# Nanobody replacements against an Amycolatopsis three-helix bundle protein

The target is a three-helix bundle dimerization domain-containing protein from Amycolatopsis.

Target sequence: MTDAHTIGDISSGQLEGRLAALTDRLARSYPAVPPDTVIRLVLNESGRFTYARVRSFVHILVERAARKQLDQRLTRS

Starting nanobody, numbered sequentially along the chain: QVQLVESGGGLVQPGGRLRLSCAASGFTFRLAIMQWYRQSPGTERELVAAINVEKGGTDYGDSVKGRFTISRDNAKTTVYLEMNSLKPEDTATYYCSALDIYGEYWGRGTQVTVSS

Predicted structure:
């Protein structure tokens, strides 16, 4: 059952759309990272914020967290 | 360590105004989503307002849209909630919260009571 009472006027489907667009942007920004790795990082970071009630801003935090991990991956090469 | 200190609560009459403040420290304020929640006895905490500190974008719960305004002052690392046209239903403990990539943090709350 989908939670229809999310705050911030954003549905679960709209959040999923924002996360898919984020994945595309990250894959383009980090071409040295395999696309499957980018997808997995976005999903992992998204899962960390399932408790957050401010649904309209979750994708912002997911992007920041994912970029931090992707940057760390490149500095280890 | 993270500290969130709310102030500005009190007793006001219906139709009145209050301005809450939340002084923040111990994290990167610019990279946080700052939030105000409220809770009455016997209920779950309700998200009232949120602000993306970096970009200034805001969002509000339906019950307070048009009456409440969230804002921030980056120099003071402080978030405000301006509450206008207060109703008895707004009576609650108001909590400041910070959300960043590391977690969610909470203040101790400040009481707002709207009564005739």
């Amino acid at each position: 059952m989908t939670d229809a009472h999310t705050i911030g006027d954003i549905s679960s489907g709209q959040l999923e759309g924002r996360l898919a667009a984020l994945t595309d942007r990250l894959a383009r920004s980090y071409p040295a990272v395999p696309p499957d790795t980018v997808i997995r990082l976005v999903l992992n970071e998204s899962g960390r914020f399932t408790y957050a009630r401010v649904r309209s801003f979750v994708h912002i935090l997911v992007e920041r967290a994912a970029r931090k991990q992707l940057d760390q991956r490149l500095t280890r090469s | 360590q993270v500290q969130l200190v709310e102030s500005g609560g009190g007793l006001v009459q219906p139709g009145g105004r209050l301005r809450l403040s939340c002084a923040a420290s111990g994290f990167t304020f610019r990279l946080a989503i700052m939030q105000w929640y409220r809770q009455s006895p016997g209920t779950e905490r309700e998200l009232v307002a949120a602000i993306n500190v970096e970009k200034g974008g805001t969002d509000y719960g339906d019950s307070v849209k048009g009456r409440f305004t969230i804002s921030r002052d980056n120099a003071k690392t402080t978030v405000y909630l301006e509450m206008n046209s207060l109703k008895p239903e707004d009576t609650a403990t108001y909590y400041c919260s910070a959300l960043d990539i590391y977690g969610e943090y909470w203040g101790r709350g400040t009481q707002v009571t709207v009564s005739s």

Every structure and binding effect here is a computer prediction, not a measurement.

## N52A + G57S + L99V

Problem: How do these CDR2 and CDR3 replacements compare with the starting nanobody?

Solution: The mutant ranks better and becomes the running best. Binder A52 still rests against target F57, and S57 now joins it. V99 keeps target Y51 but loses L61, while binder I101 gains target F49. Added nonpolar contact may help, though no replacement can be credited alone.

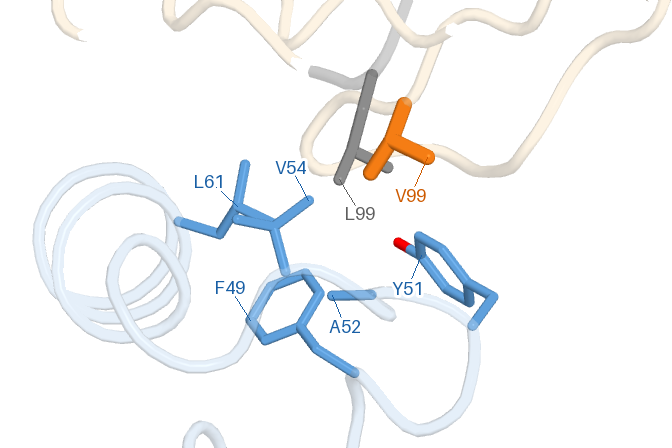
L99V near target Y51 and L61, with the old side chain gray, the new one orange and target residues blue. Throughout, dashed lines are the polar contacts of just the one model drawn; a bond that most other predictions lack is treated as absent in the text.

## D59L + E104Y

Problem: What follows from replacing acids in CDR2 and CDR3 with hydrophobic residues?

Solution: The modelled interaction gets much weaker. Leucine cannot make binder D59's hydrogen bond to target S56 and lies against target G8, D9 and V54 instead. Binder Y104 only grazes target Y51, and the pose shifts.

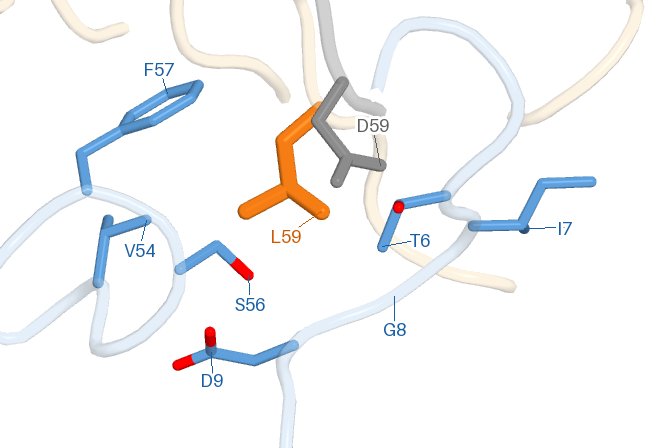
D59L near target G8, D9, V54 and S56.

## V99Q + E104Q

Problem: How does a pair of glutamines fare in CDR3?

Solution: This mutant ranks higher and is carried forward. Both binder positions give up target Y51. Q99, longer than valine, reaches target L61, while Q104 has no stable partner. Contact with Y51 therefore seems dispensable.

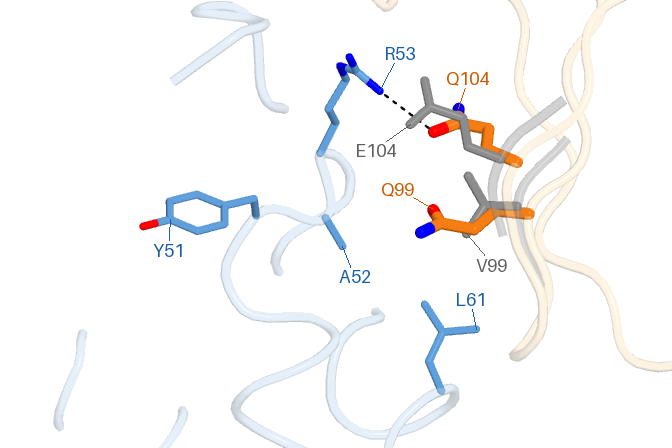
V99Q + E104Q near target Y51, R53 and L61.

## I51M + T58Y

Problem: What do methionine and tyrosine do in CDR2?

Solution: They are expected to reduce affinity sharply. Both binder positions only skimmed target F57, and neither gains a real contact. Nearby, binder S57 loses that ring and D59 loses its bond to target S56, suggesting a disturbed CDR2.

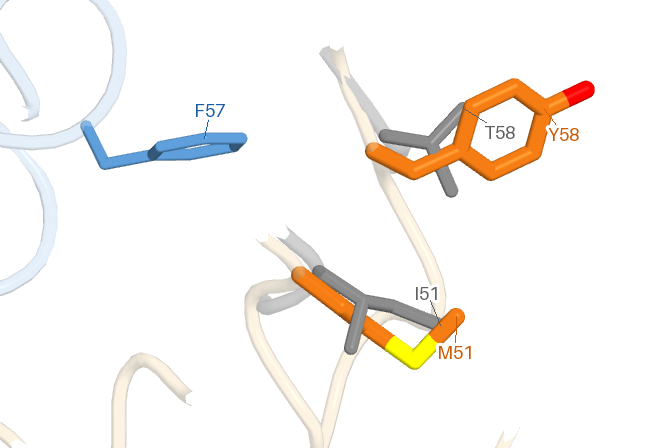
I51M + T58Y near target F57.

## Y102D

Problem: What happens when a CDR3 tyrosine becomes an acid?

Solution: Predicted affinity is enhanced, making this the running best. Binder Y102 lay against target K68 and hydrogen-bonded to it, whereas D102 hardly reaches it. Framework E44 gains a hydrogen bond to target H5. A negative charge near lysine may help, but the local contacts do not explain the gain.

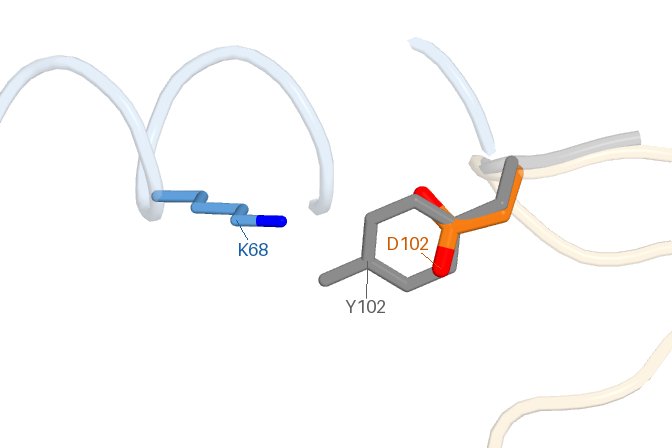
Y102D near target K68.

## A50F

Problem: How does an aromatic ring fare at the start of CDR2?

Solution: The mutant ranks far lower, and no reliable binding arrangement emerges. Binder A50 sits against target V54, where there is probably room for a methyl group but not a ring.

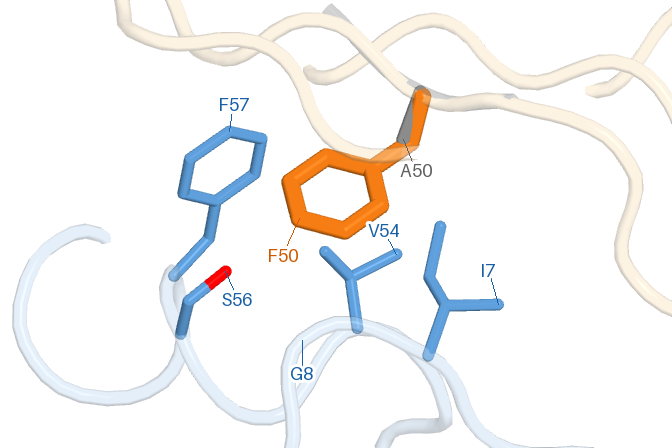
A50F, overlaid on the earlier design's pose, near target V54 and F57.

## I33V + I101L

Problem: What comes of conservative replacements in CDR1 and CDR3?

Solution: The result is markedly inferior by the score. The shorter V33 keeps target F57 but loses L61, as does binder Q99. L101 retains its side-chain partners but drops the backbone hydrogen bond to target R48. Binder K55 also approaches the like charge of target R25. Any of these could contribute.

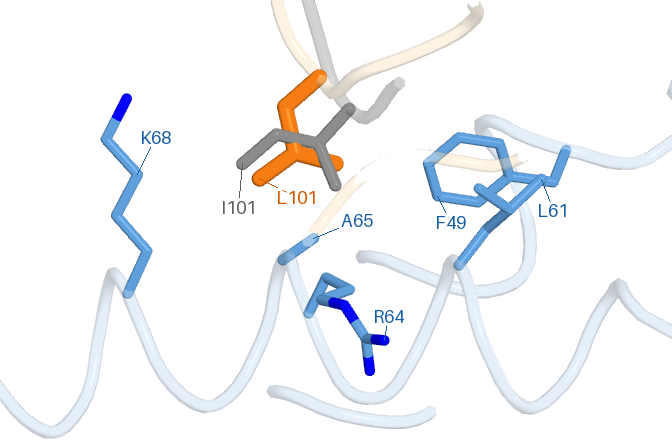
I101L near target F49, R64 and A65.

## R30S + A32V

Problem: How does this CDR1 pair compare with the running best?

Solution: It ranks about level and is not kept. Neither binder position had a lasting contact. S30 now makes a backbone hydrogen bond to target R64 and V32 brushes it, while binder Q99 loses target L61.

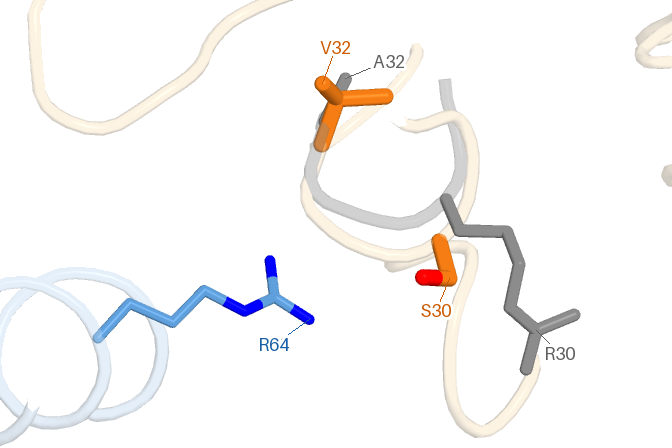
R30S + A32V near target R64.

## D59L

Problem: What does this CDR2 leucine do alone?

Solution: It ranks much worse. Binder D59 touched target I7 and hydrogen-bonded to S56. Leucine trades these for target G8 and F57, and binder E44 leaves target H5. Nonpolar contact apparently cannot make up for the polar bond.

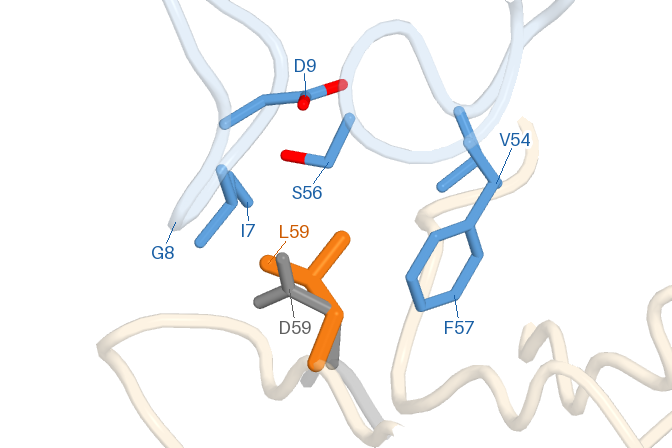
D59L near target I7, G8, S56 and F57.

## I33E + S57Y + D102N

Problem: What is the effect of a replacement in each CDR?

Solution: The rank falls steeply, with no dependable pose. Binder I33 covered target F57 and L61, a nonpolar surface likely to disfavor glutamate. Tyrosine might also crowd the place S57 held beside target F57, and D102N removes a charge. Their effects cannot be separated.

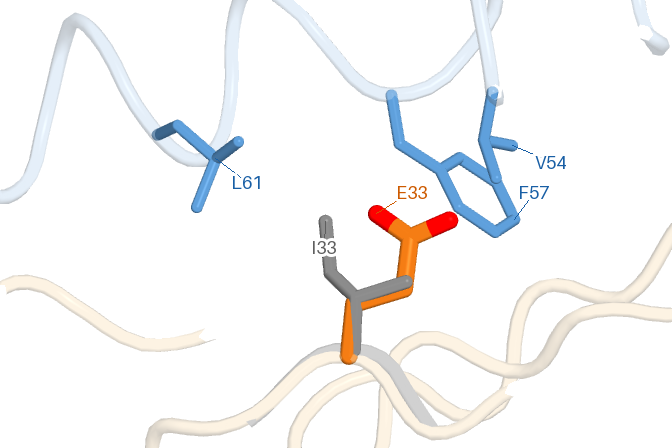
I33E, overlaid on the earlier design's pose, near target F57 and L61.

## S57I + I101L

Problem: How do these branched side chains fare in CDR2 and CDR3?

Solution: Expected affinity drops greatly. Binder I57 still meets target F57, and L101 keeps isoleucine's partners, this time including the bond to target R48. Binder L31 loses packing with target R64, and Q99 with target L61. These modest changes leave the size of the drop unexplained.

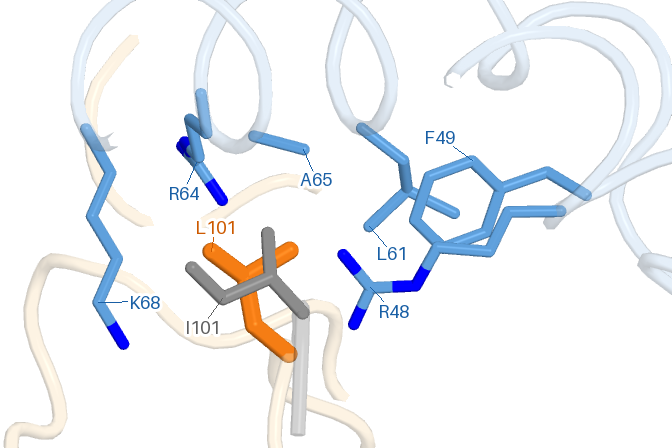
I101L near target R48, F49, R64 and A65.

## Q35Y + D59G

Problem: What results from enlarging a CDR1 side chain and removing one in CDR2?

Solution: The modelled interaction weakens considerably. Binder Y35 contacts target V54 as glutamine did, but G59 cannot reach target S56. Binder Y60 gains backbone hydrogen bonds to target H5 and I7, while Y37 loses target R53 and E44 loses H5. Losing the aspartate is again a plausible cause.

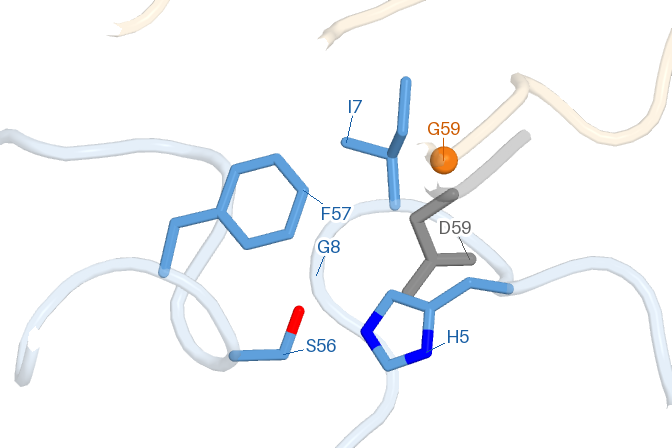
D59G near target H5, I7 and S56.

## I33V + A52I

Problem: What if a CDR1 residue shrinks while a CDR2 residue grows?

Solution: The mutant ranks far below the running best. Binder V33 retains target F57 and L61, and I52 adds target I60 to its F57 contact. The contacts offer no explanation, and more of them need not mean a better fit.

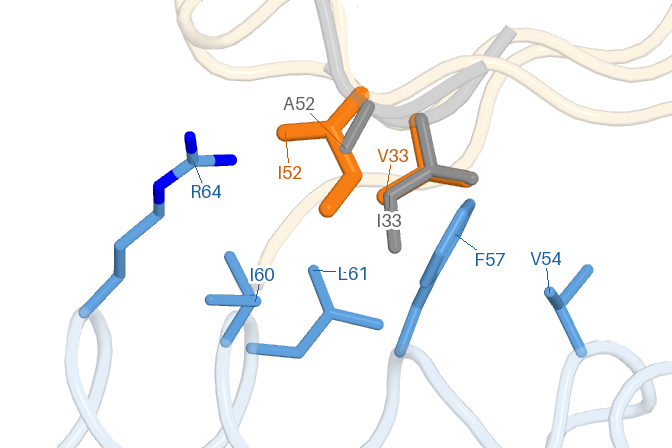
I33V + A52I near target F57, I60 and L61.

## R30S + I33L + I101N

Problem: How does this combination in CDR1 and CDR3 fare?

Solution: It is far inferior by the score, and its placement on the target is uncertain. Binder R30 had no regular partner, but I33 covered target F57 and L61, and I101 lay against target F49, R64 and A65. Reshaping one isoleucine and making the other polar may undermine that packing.

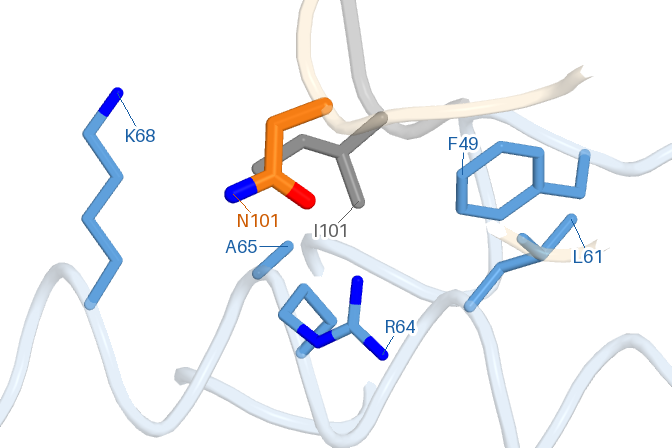
I101N near target F49, R64 and A65.

## A32V

Problem: What does this CDR1 valine do by itself?

Solution: The rank is essentially unchanged, so alanine stays. Binder A32 had no persistent contact and valine only grazes target R64, suggesting a peripheral position.

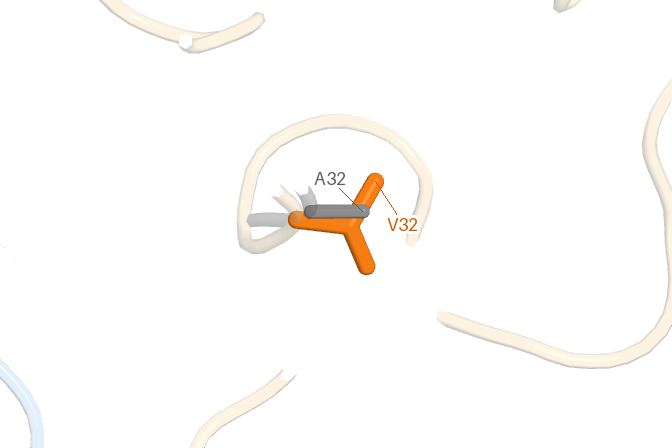
A32V, with no target residue close enough to draw.

## R30S

Problem: What does replacing this CDR1 arginine do alone?

Solution: Predicted affinity holds about steady, and the replacement is not kept. Binder R30 did not consistently engage the target and serine merely skims target R64, so the positive charge seems unimportant.

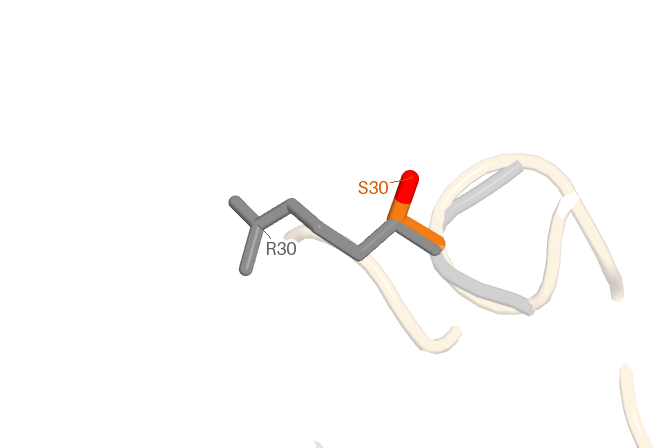
R30S, with no target residue close enough to draw.

## D59T

Problem: How does a small hydroxyl-bearing residue compare with the CDR2 aspartate?

Solution: It ranks worse, though less severely than leucine. Binder T59 keeps target I7 and adds G8 and F57, yet misses the hydrogen bond to target S56. Polarity alone seems insufficient without aspartate's charge or geometry.

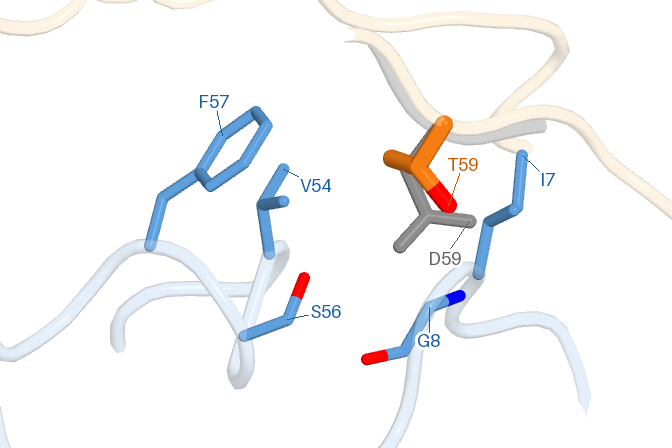
D59T near target I7, G8, S56 and F57.

## L31F + I51S

Problem: What do a ring in CDR1 and a serine in CDR2 bring?

Solution: The mutant ranks much lower. Binder F31 keeps the backbone hydrogen bond to target R64 but loses leucine's packing there. S51, like isoleucine, hardly meets target F57, so any effect it has may come through CDR2's shape. Neither replacement is isolated.

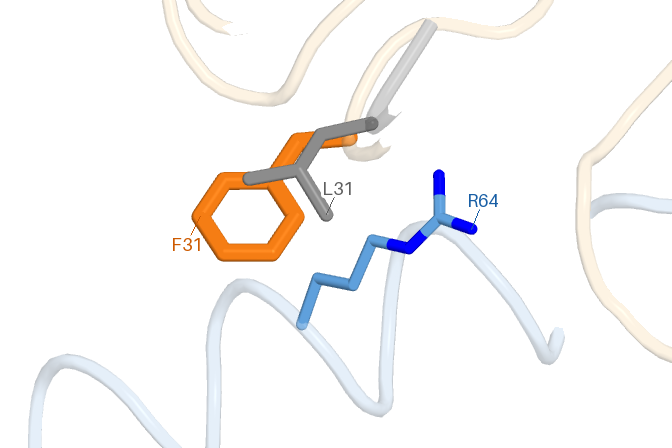
L31F near target R64.

## What this target wants from a binder

The best design carries N52A + G57S + L99Q + Y102D + E104Q. It ranks far better than the start, and its interface is confidently predicted.

Final sequence: QVQLVESGGGLVQPGGRLRLSCAASGFTFRLAIMQWYRQSPGTERELVAAIAVEKGSTDYGDSVKGRFTISRDNAKTTVYLEMNSLKPEDTATYYCSAQDIDGQYWGRGTQVTVSS

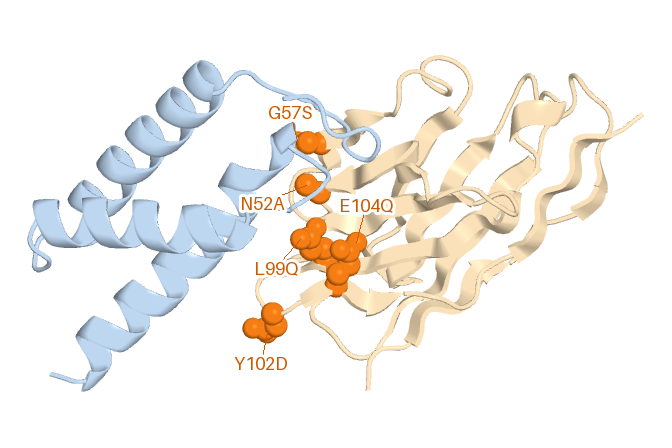
The whole final complex, with the target pale blue, the binder pale orange and side chains that differ from the start as orange spheres.

The predictions favor compact side chains around target V54 and F57: binder A50, A52 and S57. They favor isoleucine at binder 33, over helical F57 and L61, and at 101, against target F49, R64 and A65 with a backbone bond to R48. Every mutant altering either isoleucine ranks far worse, though always alongside other replacements.

The clearest polar preference is binder D59, bonded to target S56, since leucine and threonine each rank lower alone. Aspartate also outranks tyrosine at binder 102, and the Q99 and Q104 pair is favored, with Q99 reaching target L61.

Binder L31 and E54 engage target R64, the latter through a salt bridge, and Q35 meets target V54. Framework Y37, E44, R45 and L47 cover the target's loop residues H5, I7 and R53.

Binder positions 30 and 32 tolerate the replacements tried. The predictions argue against a ring at 50 and against losing D59, and suggest caution at 51, where both combinations tried rank far lower.